Client: My target is a DUF3240 domain-containing protein from Gammaproteobacteria: MKILLVLNIPPALEDDMVDYLLEMEEVRGFTSFAAQGHGGGEQLTVTEQVSGRRKRVQFEIIIDEDIADRVIAGLSTRVGKDIAYWQLPVSGIGHT

My starting design is a 63-residue minibinder: SAEGLTEEEKAEARRELLELFQGGQAGLRELLDKRTDPERRQLIEDRIAAKVERYERKLAEIN

This is the structural model for those sequences.
């Protein structure tokens, strides 16, 4: 079953995350973008005080659920810590 | 940053960093060995070199 795997990570891990996902042949592609995190009760840095946000990078990957389980299982040993993840079912997929 | 860490905490951080680096390098090397296209191979080699540089910078921050 296809799912959308979402990974929300510290920017410092971005390049290592890309390397990790490239190793997974079943991962045909992914999108990443800069994101702002809000909440969590953490102290804000000077930059966060000016912008009102914590810097994150979000990755979005459409893959089979069993492949997503393998991606998740390797995150802490192959990429790093402070990685939030979740997944959503995908009801349809296509392109023109 | 490593400011305020004990020597034991620094040693643990170095070990964890090395393990992540070694795993990542092994993965990229495996990917490289599967490719024959020179352009693709060069892109992977560039990522291998960049990972070494990131590892060295992160290690220096601990030391």
């Amino acid at each position: 079953m296809k799912i959308l795997l979402v990974l929300n990570i510290p920017p410092a891990l971005e390049d290592d995350m890309v390397d990790y996902l490239l190793e997974m042949e079943e991962v045909r592609g992914f999108t990443s973008f800069a994101a702002q995190g809000h909440g969590g009760g953490e102290q804000l840095t000077v930059t966060e005080q000016v912008s009102g946000r914590r810097k994150r990078v979000q990755f979005e990957i459409i893959i089979d659920e069993d492949i997503a389980d393998r991606v998740i299982a390797g995150l802490s040993t192959r990429v790093g810590k402070d990685i939030a993840y979740w997944q959503l079912p995908v009801s349809g997929i296509g392109h023109t | 940053s490593a400011e305020g860490l004990t020597e034991e905490e620094k040693a643990e951080a170095r070990r964890e960093l090395l393990e992540l680096f070694q795993g990542g390098q092994a993965g990229l090397r495996e990917l490289l060995d599967k490719r024959t296209d020179p352009e693709r191979r060069q892109l992977i080699e560039d990522r291998i070199a960049a990972k070494v540089e990131r590892y060295e910078r992160k290690l220096a921050e601990i030391n």

How does it sit on the target?

Consultant: Every structure and binding outcome here is a computed prediction, not a measurement. On the binder's first helix, Leu20 rests against target residues Thr77 to Gly80, and the Gly23 backbone hydrogen-bonds to target Arg78. Binder Leu28 and Leu31 touch target Asp19 and Leu22 respectively, and Lys34 pairs with target Glu25. From the second helix, Arg47, Lys51, Arg54 and Lys58 face the target's acidic patch of Asp15, Asp16 and Asp19. Each trial mutates the best binder so far, the parent sequence, and is compared with it.

Client: What do Leu31→Met and Lys58→His do to binding strength?

Consultant: Predicted binding strength decreases. Leu31 covers target Leu22 in the parent, and Lys58 forms a salt bridge with target Asp16. A shorter, mostly neutral histidine probably weakens that pairing, but the variant has no reliable pose, and either mutation could be responsible.

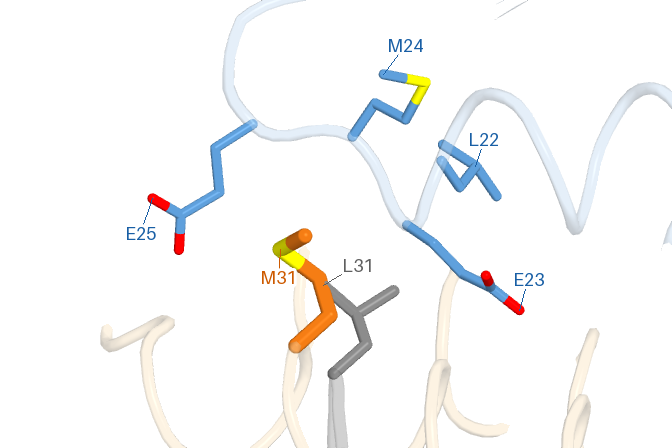
Leu31→Met beside target Leu22 to Glu25, with the old side chain gray, the new one orange and target residues blue. Throughout, dashed lines are the polar contacts of just the one model drawn; the description keeps to bonds found in a majority of the models.

Client: Do Glu16→Gln and Arg47→Tyr make a better or a worse binder?

Consultant: A worse one, as modelled. Binder Glu16 only grazes target Lys81, whereas Arg47 hydrogen-bonds to the target's Asp15 backbone, lies against its Val18 and Leu22, and pairs with its Asp19. Arg47 has more to lose, though the new contacts are uncertain and this trial cannot separate the mutations.

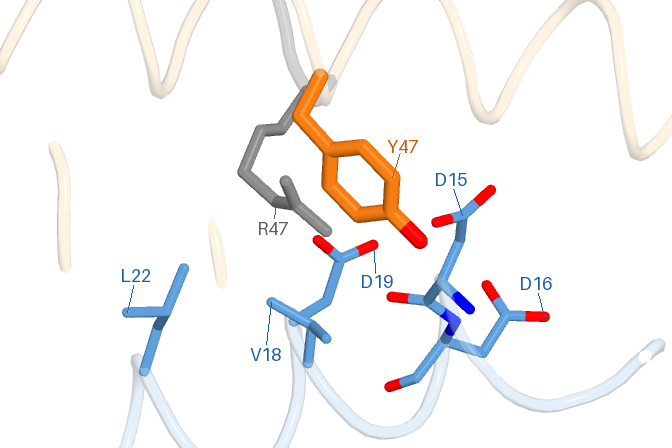
Arg47→Tyr, overlaid on the parent's pose, near target Asp15, Val18, Asp19 and Leu22.

Client: True or false: Leu20→His with Gly24→His costs some binding.

Consultant: True, binding is predicted to fall. Leu20 offers a nonpolar surface to target Thr77 through Gly80, while Gly24 just brushes target Glu23 and Arg78. Two polar rings may fit poorly there, though the variant cannot be placed with confidence.

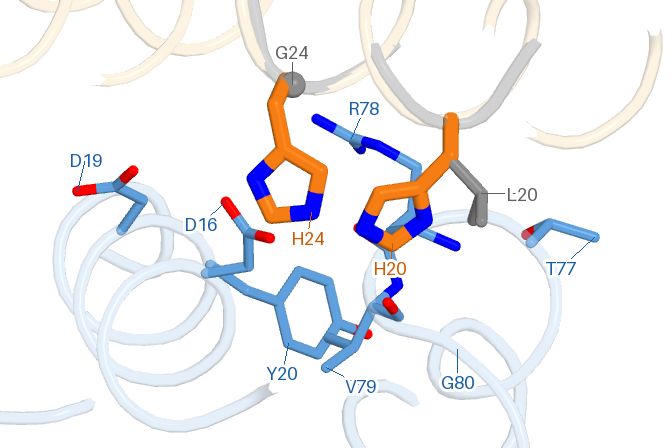
Leu20→His and Gly24→His, overlaid on the parent's pose, near target Asp19, Tyr20 and Thr77 to Gly80.

Client: Is Arg47→Ser predicted to strengthen or weaken binding?

Consultant: To weaken it. Its contacts are unresolved, but serine has neither arginine's charge for target Asp19 nor its long carbon chain for target Val18 and Leu22, which plausibly explains the loss.

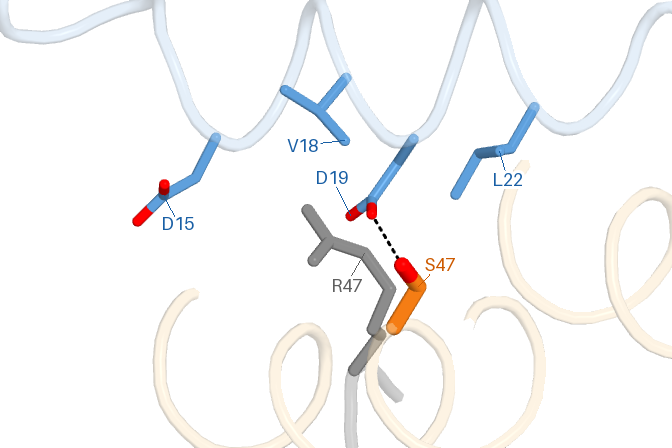
Arg47→Ser with target Asp15, Val18, Asp19 and Leu22.

Client: I'm considering ordering Arg54→His. Does it bind better or worse than the parent sequence?

Consultant: Worse; computed binding drops, and no dependable pose emerges. Arg54 forms salt bridges with target Asp15, Asp16 and Asp19 at once. Histidine probably lacks the reach and charge to do likewise.

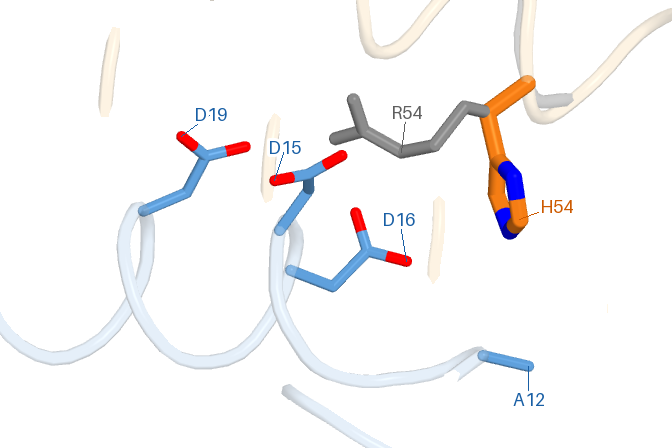
Arg54→His, overlaid on the parent's pose, with target Ala12, Asp15, Asp16 and Asp19.

Client: What is the impact of Leu20→Asn with Lys34→Glu?

Consultant: Expected binding strength decreases. Asparagine puts a polar group where leucine nestles against target Thr77 to Gly80, and glutamate may repel target Glu25, which lysine attracts. Either could matter, and the variant's placement is unclear.

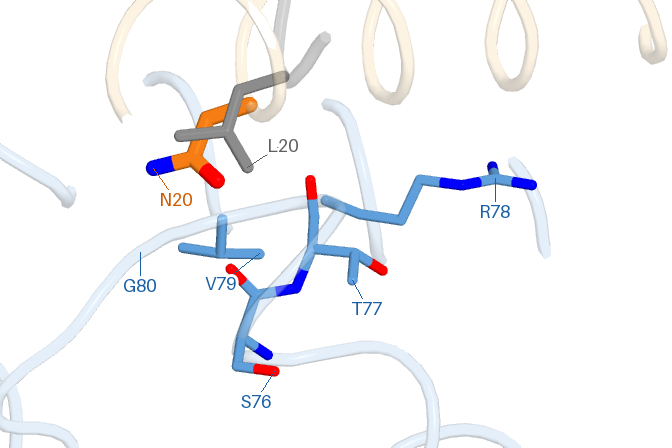
Leu20→Asn beside target Ser76 to Gly80.

Client: Does Arg47→Tyr alone give a better or a worse binder?

Consultant: A worse binder in the prediction, again without a settled pose, so this mutation hurts even with binder Glu16 intact. A bulky ring apparently cannot replace arginine's combination of packing and charge pairing with target Asp19.

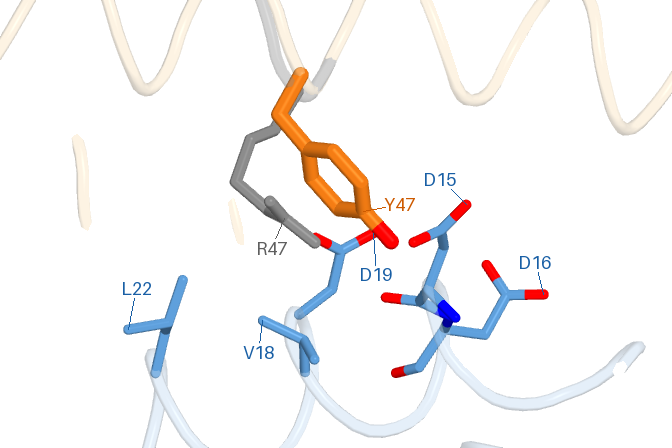
Arg47→Tyr, overlaid on the parent's pose, with target Asp15, Val18, Asp19 and Leu22.

Client: True or false: Leu20→Ile with Leu28→Arg costs some binding.

Consultant: True, modelled binding is reduced. Isoleucine keeps position 20 nonpolar, while arginine adds length and charge where Leu28 touches target Asp19. With no trustworthy pose and two mutations, the cause is open.

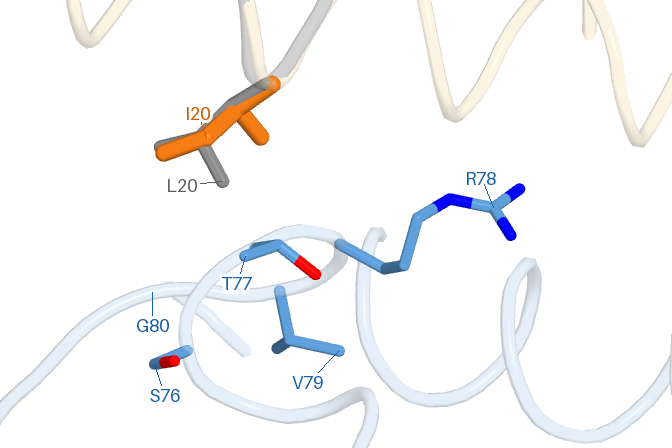
Leu20→Ile, overlaid on the parent's pose, beside target Ser76 to Gly80.

Client: Does Leu28→Arg alone strengthen or weaken binding?

Consultant: It is predicted to weaken it, so it could account for the previous result. Arginine looks like a natural partner for target Asp19, yet no convincing pose forms. Leucine's compact fit may matter more here than complementary charge.

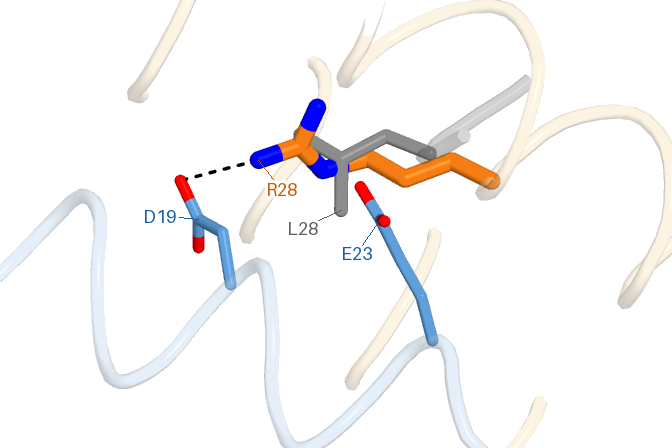
Leu28→Arg with target Asp19 and Glu23.

Client: If I order Lys58→Arg, should I expect better or worse binding?

Consultant: Far better; predicted binding improves greatly. Arginine keeps the salt bridge to target Asp16 and adds a hydrogen bond to the backbone of target Ala12. Its broad guanidinium group can engage both, which probably anchors this end of the second helix. The parent sequence now carries Arg58.

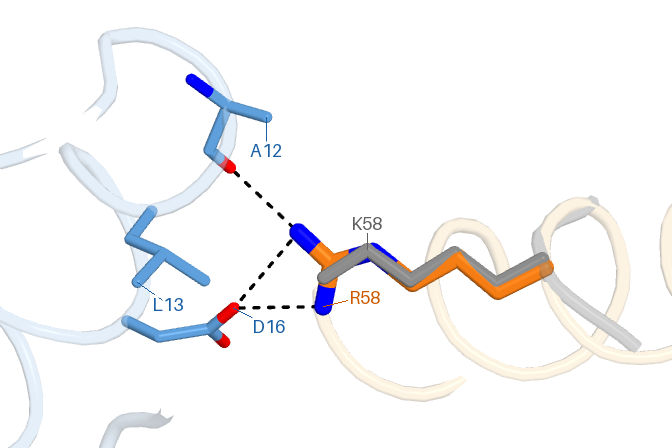
Lys58→Arg with target Ala12, Leu13 and Asp16.

Client: How do Arg47→Val and Arg58→Lys affect binding strength?

Consultant: Computed binding strength decreases sharply, and the pose becomes uncertain. Lysine undoes the gain just made, while valine is uncharged and cannot reproduce Arg47's salt bridge to target Asp19. Both may contribute.

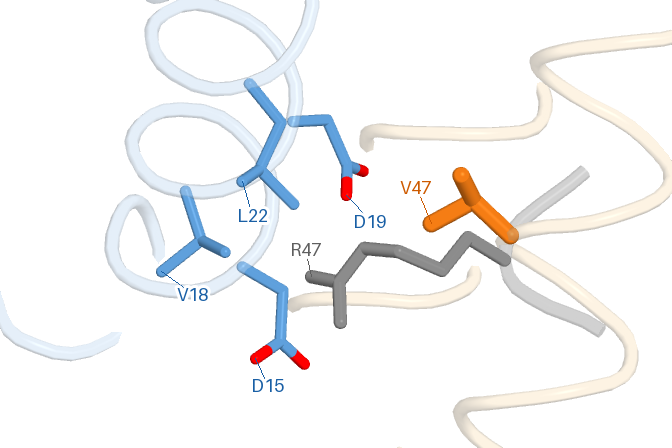
Arg47→Val with target Asp15, Val18, Asp19 and Leu22.

Client: Is the binder better or worse with Leu31→Phe and Lys34→Asn?

Consultant: Much worse, by prediction. Asparagine gives up lysine's charge pairing with target Glu25, and phenylalanine may not match leucine's shape against target Leu22. No reliable structure shows which matters more.

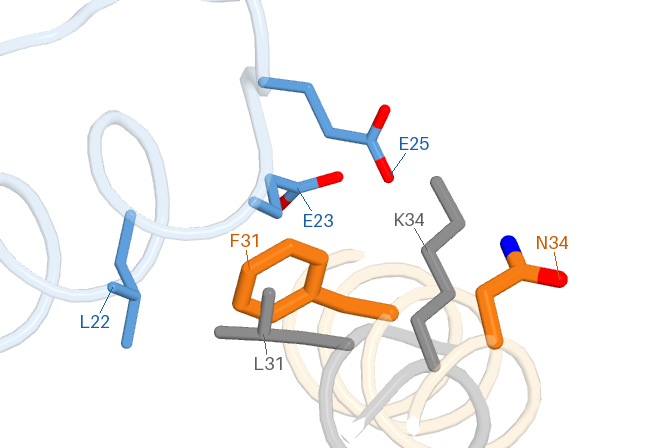
Leu31→Phe and Lys34→Asn with target Leu22, Glu23 and Glu25.

Client: True or false: Gly23→Asn with Lys51→Gln costs some binding.

Consultant: False; it is predicted to gain binding. Asn23 keeps the backbone hydrogen bond to target Arg78 and now also leans against that residue. Gln51 trades salt bridges with target Asp16 and Asp19 for a hydrogen bond to Asp19, still resting against it. Binder Arg47 also gains a salt bridge with target Asp15. Extra packing or less crowding of positive charges might help, but neither mutation is tested alone. Both enter the parent sequence.

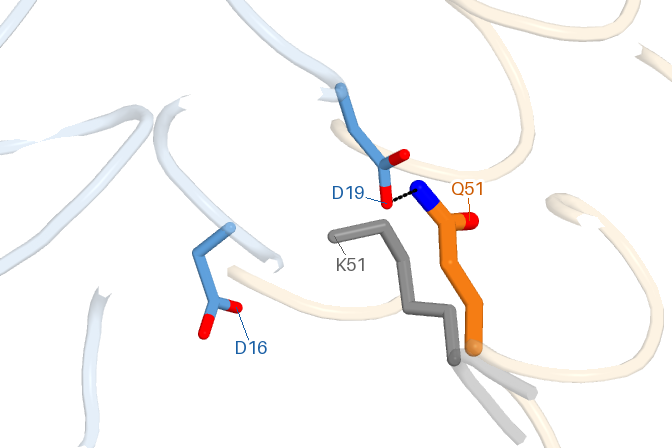
Lys51→Gln with target Asp16 and Asp19.

Client: Do Asn23→Glu and Leu28→Asn strengthen or weaken binding?

Consultant: They are predicted to weaken it severely. In the parent, Asn23 lies against target Arg78 and Leu28 against target Asp19. The replacements may disturb that packing, even though glutamate could in principle pair with arginine. Their contacts cannot be established.

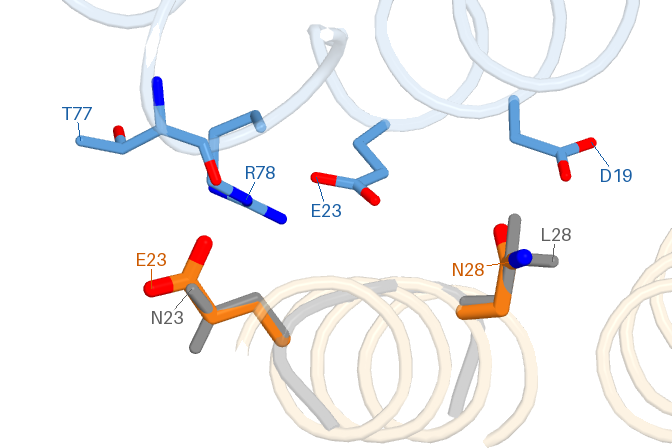
Asn23→Glu and Leu28→Asn, overlaid on the parent's pose, with target Asp19, Glu23, Thr77 and Arg78.

Client: I'm weighing an order of Leu20→Ile with Arg35→Glu. Does it bind better or worse?

Consultant: Better; modelled binding improves. In this parent, Leu20 touches only target Arg78, whereas Ile20 meets target Thr77, Arg78 and Val79. Binder Glu16 gains a salt bridge to target Lys81, binder Glu19 settles against target Thr77, and Asn23 hydrogen-bonds to that threonine's backbone, although Arg47 loses its bridge to target Asp15. Binder position 35, in a loop, makes no lasting target contact before or after. Isoleucine may seat the first helix more snugly, but the charge reversal could also contribute. Both are carried forward.

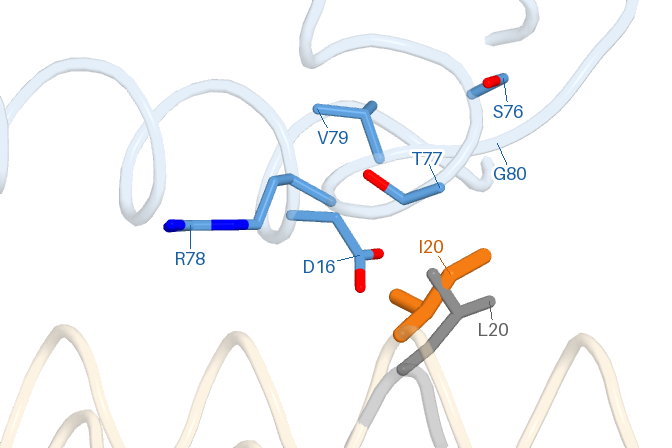
Leu20→Ile with target Asp16 and Ser76 to Gly80.

Client: What does Leu28→Phe do to binding strength?

Consultant: Predicted binding strength decreases steeply. Phenylalanine keeps the contact with target Asp19 and adds target Glu23, but binder Leu31 shifts off target Leu22 onto target Glu23 and Glu25. The ring seems to gain its extra contact at the expense of a neighbour's hydrophobic pairing. The parent sequence keeps Leu28.

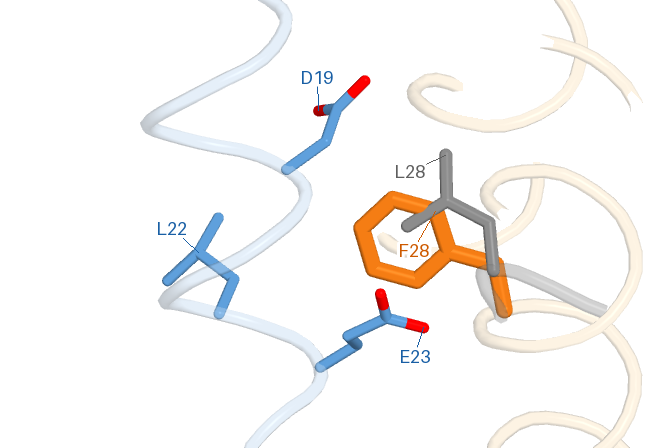
Leu28→Phe with target Asp19, Leu22 and Glu23.

Client: Which design is best overall?

Consultant: The one combining Leu20→Ile, Gly23→Asn, Arg35→Glu, Lys51→Gln and Lys58→Arg. Its interface is confidently modelled, and it is predicted to bind far better than the start: SAEGLTEEEKAEARRELLEIFQNGQAGLRELLDKETDPERRQLIEDRIAAQVERYERRLAEIN

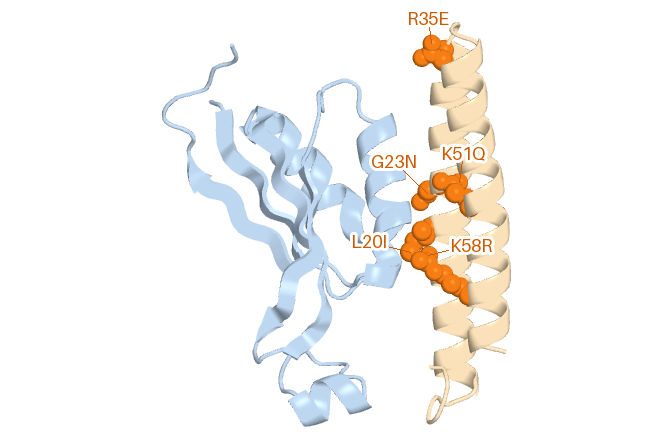
The final complex, with the target pale blue, the binder pale orange and side chains that differ from the start as orange spheres.

Client: What does this target want from a binder?

Consultant: The predictions favor arginines at binder positions 47, 54 and 58, facing target Asp15, Asp16 and Asp19 and adding packing or a backbone hydrogen bond to their salt bridges. Position 51 can be a neutral hydrogen-bonding glutamine, at least alongside Asn23. On the first helix, they favor Ile20 and Asn23 against the target stretch from Thr77 to Val79, and leucines at 28 and 31 against target Asp19 and Leu22. At the edges, binder Glu16 and Lys34 pair with target Lys81 and Glu25.

They argue against serine or tyrosine at binder position 47, histidine at 54, and arginine or phenylalanine at 28. Polar residues at 20 and replacements at 31 or 34 also look unfavorable, though only paired mutations support that. Extra charge or bulk is no substitute for a side chain that fits its site.